The binder covers a patch of large ribosomal subunit protein bL9, from Fusobacteriota, where a helix bearing a tyrosine and a phenylalanine meets a strand and a loop rich in small residues. Lysines lie around the edges. Every structure and effect described here comes from a computed model of the two chains meeting, not from measurement.

The target sequence is MAKIQVILLEDVAGQGRKGEIVTVSDGYAHNFLLKGKKGVLATPEELQKIENRKKKEAKKQEEERNKSLELKKLLESKVLDIPVKAGENGKLFGAITSKEIASQIKEELGLDIDKKKIEANIKNLGPDEVHIKLFTDVKAVIKVNVIAK

The starting design, a 93-residue minibinder, is SEEEKKEVLEEFESLIKQARDVMEYDDLTEFKNMSKEAQEEIMKVARGVMKYISKLLNDPRKSKYLSKKQINALEDNYDALRDLLKKMEAVNQ

Structure prediction before any mutation:
Amino acid sequence: MAKIQVILLEDVAGQGRKGEIVTVSDGYAHNFLLKGKKGVLATPEELQKIENRKKKEAKKQEEERNKSLELKKLLESKVLDIPVKAGENGKLFGAITSKEIASQIKEELGLDIDKKKIEANIKNLGPDEVHIKLFTDVKAVIKVNVIAK
Amino acid sequence: SEEEKKEVLEEFESLIKQARDVMEYDDLTEFKNMSKEAQEEIMKVARGVMKYISKLLNDPRKSKYLSKKQINALEDNYDALRDLLKKMEAVNQ
Repeated sequence: MAKIQVILLEDVAGQGRKGEIVTVSDGYAHNFLLKGKKGVLATPEELQKIENRKKKEAKKQEEERNKSLELKKLLESKVLDIPVKAGENGKLFGAITSKEIASQIKEELGLDIDKKKIEANIKNLGPDEVHIKLFTDVKAVIKVNVIAK
Repeated sequence: SEEEKKEVLEEFESLIKQARDVMEYDDLTEFKNMSKEAQEEIMKVARGVMKYISKLLNDPRKSKYLSKKQINALEDNYDALRDLLKKMEAVNQ
């Protein structure tokens, strides 16, 4: 009985998930898995290639996370003043947009922030908070002071 | 959500591709020349694809992202696989 090990390059229903090593008959492996490019033989060389790729991706993700942590420190380094137009009663005419917040961050801190990552619901003058998602597990909480201009 | 829709569409494409790959054995010529164990392994894939097609079609949270044409394609492939699997089982038994 000829059994061989195949590393799956994609999910195969009934067999396994992408990245799993399956032990299957030689005929099935060659005619279905390898021929269909659904897997590669689990040679030491192929296993090493997969391990190297995983290490490279993990290092890249850690580097991006560390950059996000540095950006968080800069964003949280001071209270950000946001000048707005207010009515005679001190209420805002409308919500402050993420675009306006991103512009003020650029002006005061020199940082380019994607407005789509900004979460804010500011409706009144005075102190408030702005949340910015920088990475999967990294969020900056910026203290702001909304002032009348 | 757009992320959920993208995941469902990727699942759709994967299931259709796998169904097509199994359907390459439709005339049974290559299948009959395989070992009994290799035949069983291919039939296991066919059953798995049918299972996941059924789960996708019967989950309203996912199936809402599929067009009528995509739903019809899943149903057609399910039926084709069922018919082929019956022929495969007869050869394997």

The binder faces the target mainly with helices 1 and 3. Each step makes one substitution in the reference, the best design so far, which at first is the starting design.

Is predicted binding better after V45K, or not? The binder's V45, in helix 3, rests against target V12, Y28 and F32. Not better: it is far worse. The model cannot place the variant with confidence, probably because a charged amine is poorly suited to this hydrophobic patch. V45 stays.

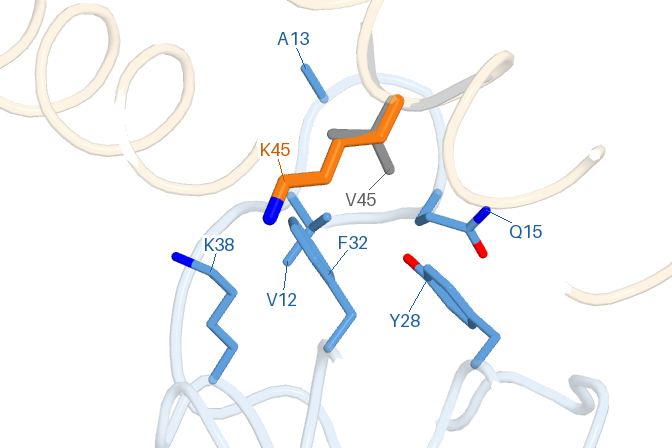
V45K, laid onto the earlier design's pose near target V12, Y28 and F32, with the old side chain gray, the new one orange and target residues blue. In every panel, a dashed line is a polar contact in that particular model; the text goes by what most predictions agree on, which may be fewer bonds.

Does E30H compromise binding? The binder's E30, in helix 2, only grazes target N31 and K35. Yes, predicted binding is compromised, and the pose becomes uncertain. The glutamate's charge may be useful near K35, though such faint contact is a thin explanation. E30 stays.

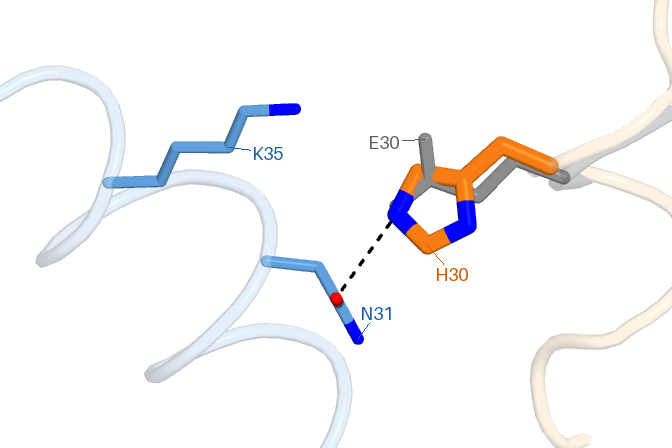
E30H beside target N31 and K35.

Could V22N boost affinity for the target? The binder's V22, in helix 1, lies against target F32. No, it is expected to reduce binding. No reliable pose emerges. Asparagine is similar in size but polar, and an aromatic ring probably offers its amide too little in exchange for lost water. V22 stays.

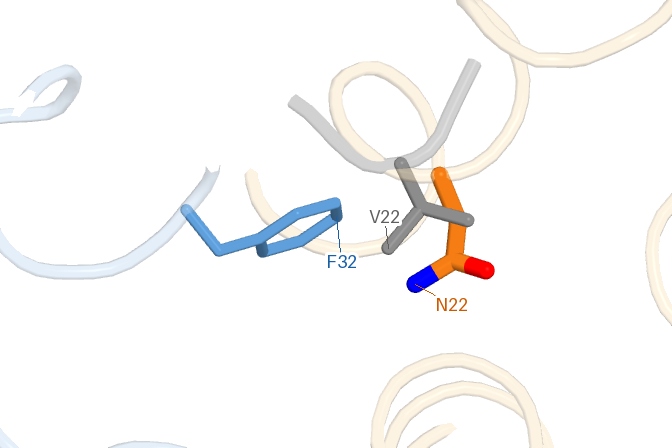
V22N beside target F32.

Keep or toss K44R, as far as binding goes? The binder's K44, in helix 3, touches target G14 and hydrogen bonds to its backbone. Either would do, since predicted binding is about the same. Arginine still touches G14 but lacks the hydrogen bond, which suggests that this bond is dispensable when a long, positive side chain remains. The reference keeps K44.

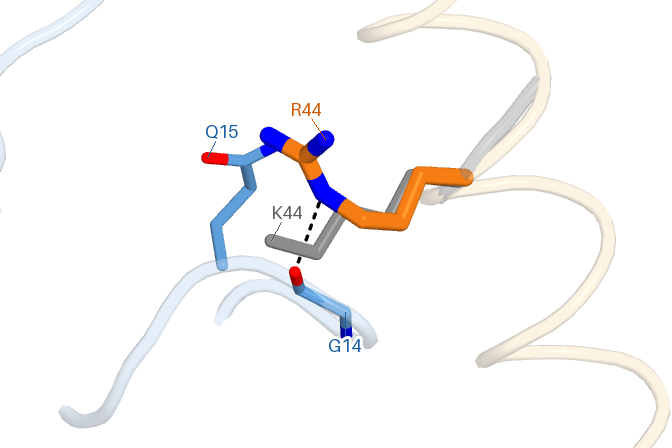
K44R beside target G14 and Q15.

Does D21M weaken or strengthen binding? The binder's D21, in helix 1, touches target F32 and K38 and forms a salt bridge with the latter. It weakens it, by prediction, and leaves the pose in doubt. Methionine could cover an aromatic ring but cannot pair with lysine, so the missing charge is the likely cost. D21 stays.

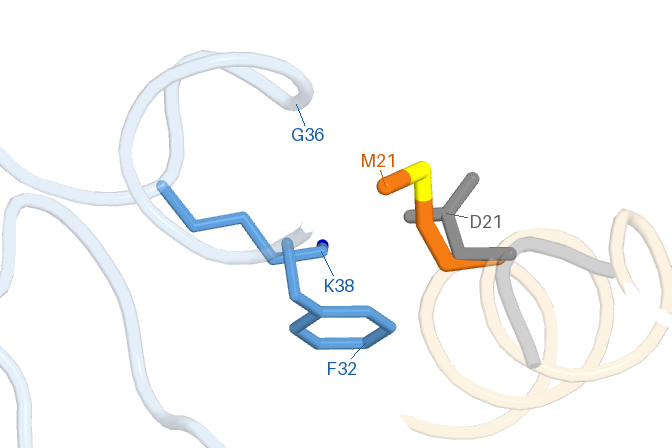
D21M near target F32, G36 and K38.

How does E41L compare with the reference in affinity? The binder's E41, in helix 3, lies against target V24, S25 and Y28 and hydrogen bonds to both the backbone and side chain of S25. The variant falls far short in the prediction and has no dependable pose. Leucine cannot make those hydrogen bonds, and it may leave the polar groups of S25 covered without a partner. E41 stays.

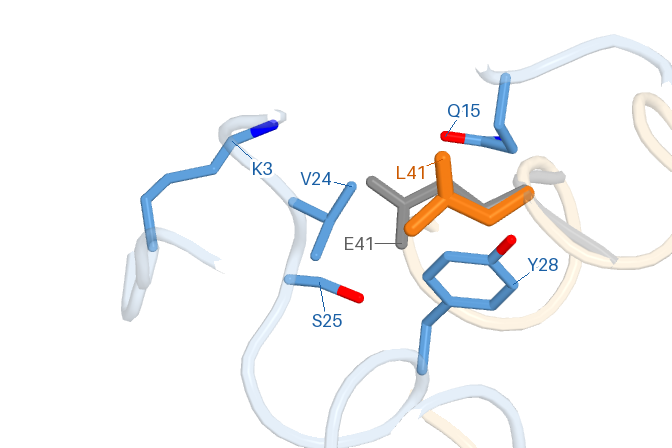
E41L, laid onto the earlier design's pose near target V24, S25 and Y28.

Is binding better after E30Q, or not? This again replaces the binder glutamate that brushes target N31 and K35. It is predicted to be worse, with an uncertain pose. Glutamine keeps nearly the same shape while dropping the charge, so together with histidine it points toward a use for negative charge here. E30 stays.

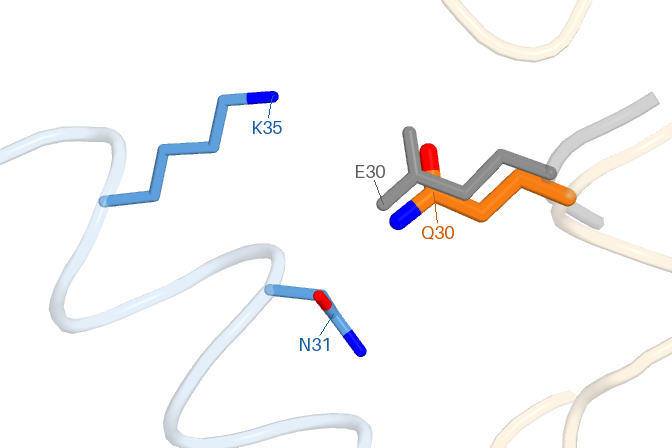
E30Q beside target N31 and K35.

Does E37K compromise binding? The binder's E37, in helix 3, touches target M1. Yes, computed binding suffers, and the model is unsure where the binder sits. Target K3 is nearby, so reversing the charge plausibly turns attraction into repulsion. E37 stays.

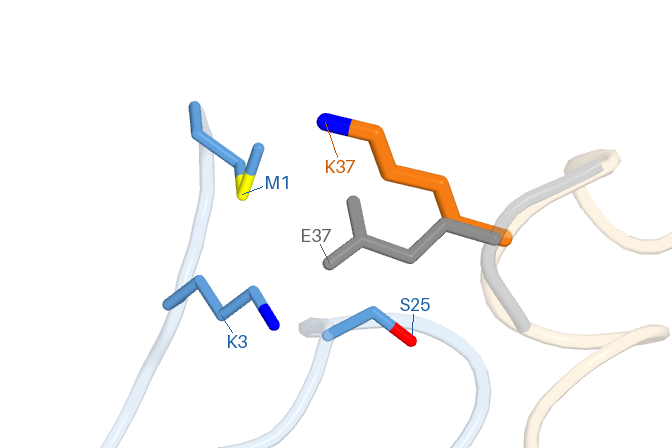
E37K near target M1, K3 and S25.

Could K44Y boost affinity? The lysine being replaced touches target G14 and bonds to its backbone. No, it is expected to reduce binding, and no clear pose forms. Arginine does without the hydrogen bond, so the likelier trouble is the rigid ring or the loss of positive charge beside this loop. K44 stays.

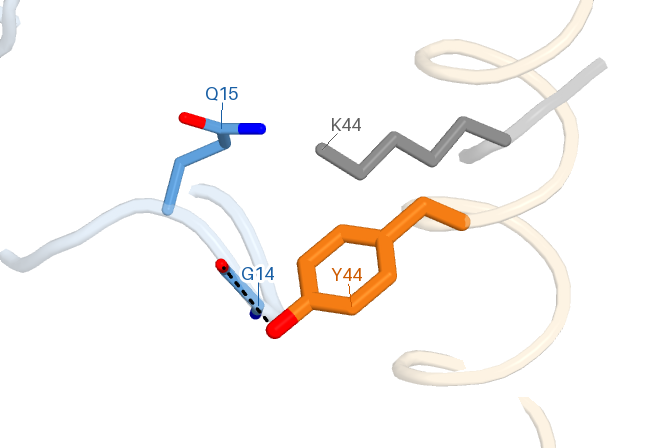
K44Y beside target G14 and Q15.

Keep or toss M34I? The binder's M34, in the loop before helix 3, makes glancing contact with target G27, Y28 and N31. Toss it, as predicted binding worsens. The variant cannot be placed reliably. Those light contacts explain little, though a branched isoleucine may fit the loop less easily than a flexible methionine.

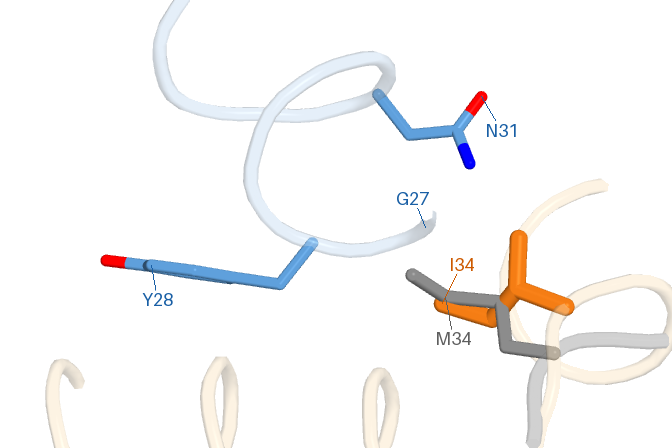
M34I near target G27, Y28 and N31.

Does A38S weaken or strengthen binding? The binder's A38, in helix 3, sits against target Y28. It strengthens it in the prediction. Serine hydrogen bonds to target S25 and to the backbone of Y28, while fitting against G27 and Y28. Elsewhere, binder E30 settles against target N31, and binder E37 leaves target M1. A small hydroxyl seems well suited to the start of the target's helix, where backbone groups are available for bonding. A38S joins the reference.

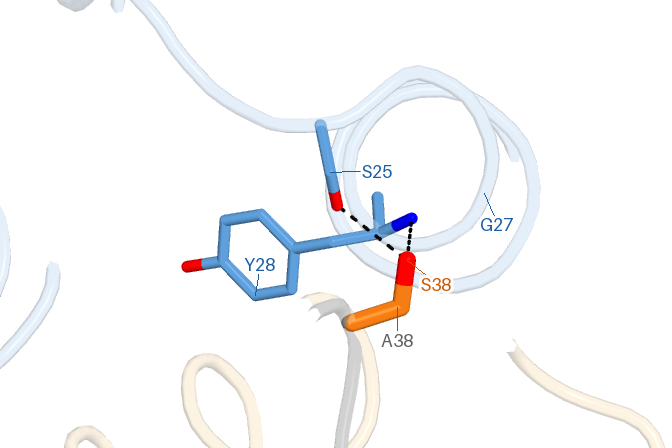
A38S beside target S25, G27 and Y28.

How does Y25F compare with the reference in affinity? The binder's Y25, in helix 1, leans on target F32 and hydrogen bonds to the backbone of N31. The variant outperforms the reference in the model. Phenylalanine gives up the hydrogen bond but keeps the F32 contact, and binder M34 now lies against target G27. The ring is probably the useful part, and the hydroxyl may cost more to bury than its bond repays. Y25F is carried forward alongside A38S.

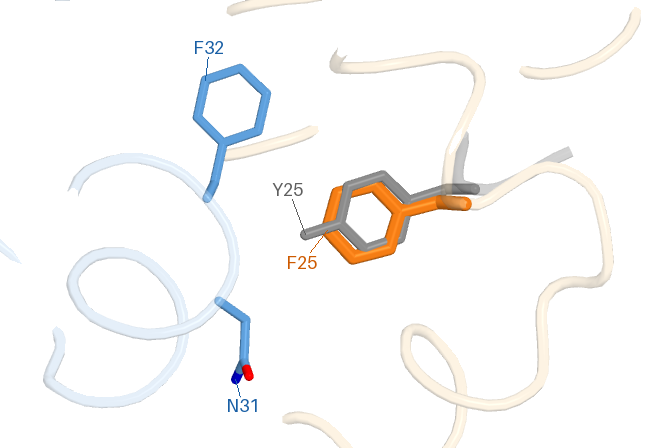
Y25F beside target N31 and F32.

Is binding better after E41R, or not? The binder's E41 still bonds to target S25 and touches V24 and Y28. It is far worse by prediction, with no trustworthy pose. Arginine is longer and donates hydrogen bonds where glutamate accepts them, and it would bring positive charge near target K3. Any of these could spoil the fit. E41 stays.

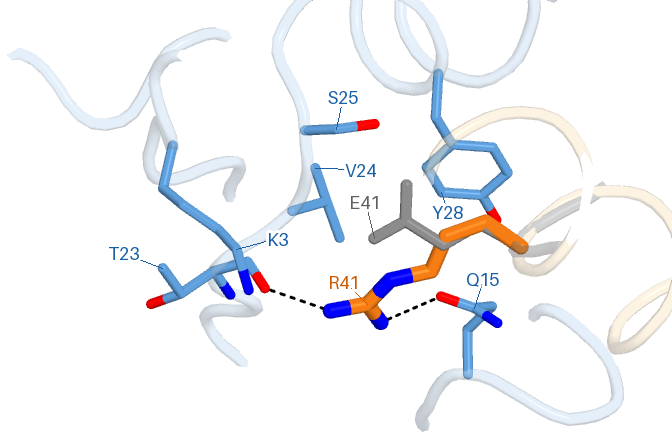
E41R near target K3, V24, S25 and Y28.

Does V49A compromise binding? In the current reference, the binder's V49, in helix 3, only skims target A13. It does not; predicted binding strengthens. Alanine skims A13 too, and the changes appear elsewhere. Binder K17 trades its salt bridge with target E10 for a hydrogen bond to the G36 backbone. Binder Q18 loses its bond to the target's D11 backbone and settles against A13, while binder E24 replaces E30 as the salt-bridge partner of target K35. The smaller side chain may let the helices reseat, but the local contact does not explain the gain. V49A joins the reference.

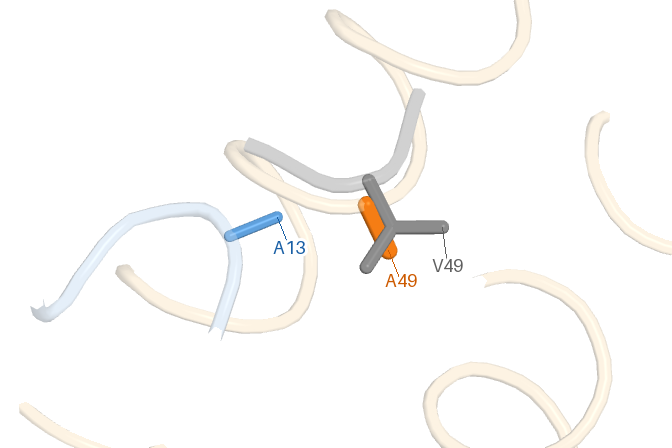
V49A beside target A13.

Could E41Q boost affinity? The binder's glutamate touches target V24, S25 and Y28 and bonds to the side chain and backbone of S25. No, it is expected to reduce binding. Glutamine keeps those hydrogen bonds and the contacts with V24 and Y28, but fits less closely against S25. Binder M34 and S35 also lose touch with target G27 and M1, respectively. Hydrogen bonding alone appears insufficient, and the negative charge probably contributes. E41 stays.

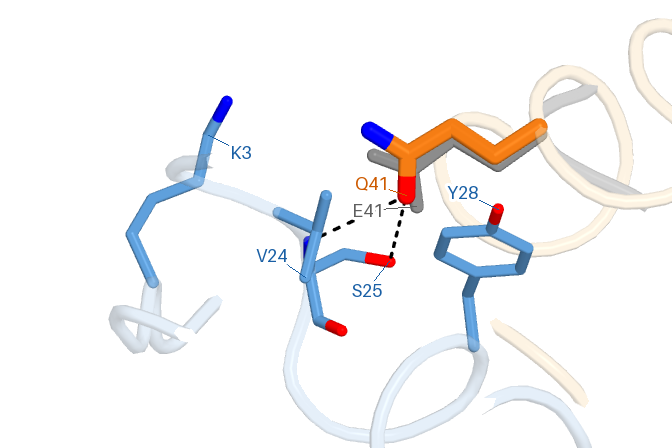
E41Q near target K3, V24, S25 and Y28.

Keep or toss E41R, now that the reference carries V49A? The glutamate's partners remain target V24, S25 and Y28. Toss it, because predicted binding is far worse. Once more the model finds no convincing placement, suggesting that the mismatch in size and charge persists in this background.

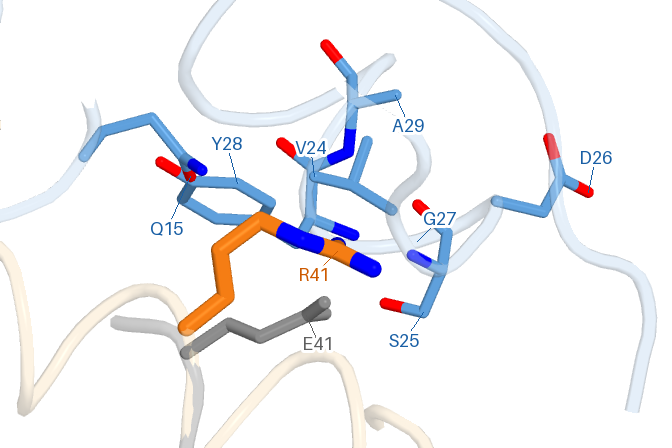
E41R, laid onto the earlier design's pose near target V24, S25 and Y28.

Does S38D weaken or strengthen binding? The binder's S38 fits against target G27 and Y28 and bonds to S25 and the Y28 backbone. It greatly weakens predicted binding. Aspartate keeps these contacts and adds a bond to the G27 backbone, but helix 1 rearranges. Binder K17 returns from target G36 to E10, and binder Q18 regains target D11 and touches V12. Binder V22 loses target F32, and binder E24 loses target K35. A larger, charged group in this tight spot, close to binder E41, may cost more than an extra bond provides. S38 stays.

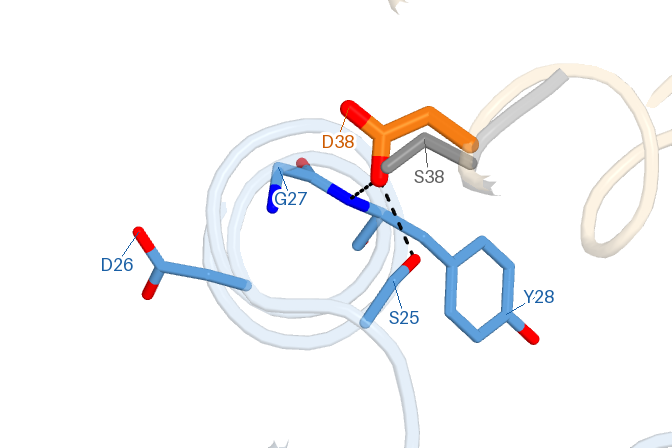
S38D beside target S25, D26, G27 and Y28.

How does E41D compare with the reference in affinity? The glutamate reaches across target V24, S25 and Y28, bonding to S25. The variant falls far short in the prediction. Aspartate keeps the S25 hydrogen bonds and the Y28 contact but no longer lies against V24 or S25. Binder K17 gains a salt bridge with target E10, and binder S38 bonds to the target's G27 backbone. However, binder F25, M34 and E37 lose their respective contacts with target N31, G27 and K3. With the charge unchanged, the shorter reach is the likely cause. E41 stays.

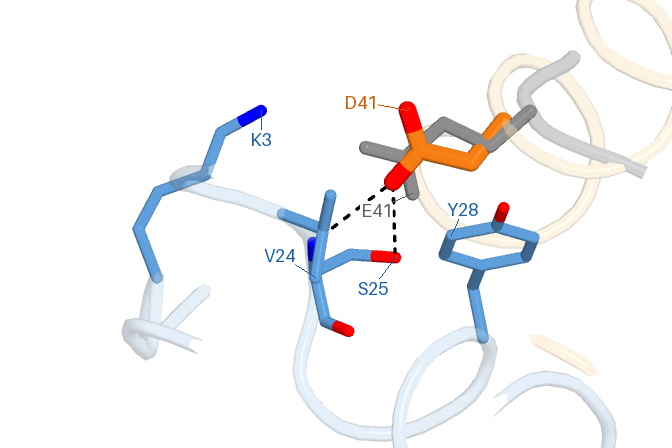
E41D near target K3, V24, S25 and Y28.

The best design overall carries Y25F, A38S and V49A. It is predicted to bind far better than the starting design, with a confidently modelled interface.

Its sequence is SEEEKKEVLEEFESLIKQARDVMEFDDLTEFKNMSKESQEEIMKVARGAMKYISKLLNDPRKSKYLSKKQINALEDNYDALRDLLKKMEAVNQ

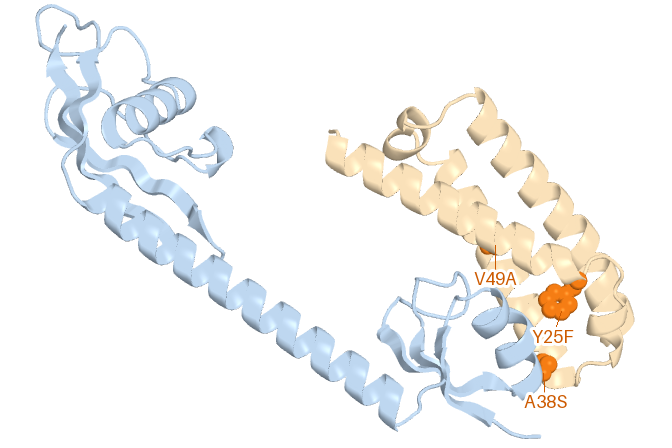
The whole final complex, with the target pale blue, the binder pale orange and the side chains that differ from the start as orange spheres.

The predictions favor a binder that covers target Y28 and F32 with nonpolar side chains, here V22, I42 and V45, with phenylalanine preferred to tyrosine at neighboring binder position 25. Around target S25 they favor closely fitted polar groups: a small, neutral serine at binder position 38 and a glutamate at 41, where both length and charge appear to matter.

At the rim, they favor acidic binder residues facing the target's lysines, with D21 pairing with K38, E24 with K35 and E37 with K3. Binder E30 and M34 are also worth retaining, although the reasons are less clear. Along the target's A13 and G14 loop, alanine is preferred to valine at binder position 49, and either lysine or arginine serves at 44.

The predictions argue against polar or charged groups at binder positions 22 and 45, removing the acids at 21, 30 or 37, aspartate at 38, tyrosine at 44 and every tested replacement for E41. They also caution against judging a substitution by its hydrogen bonds alone, since Y25F gives one up and fares better, while S38D adds one and fares far worse.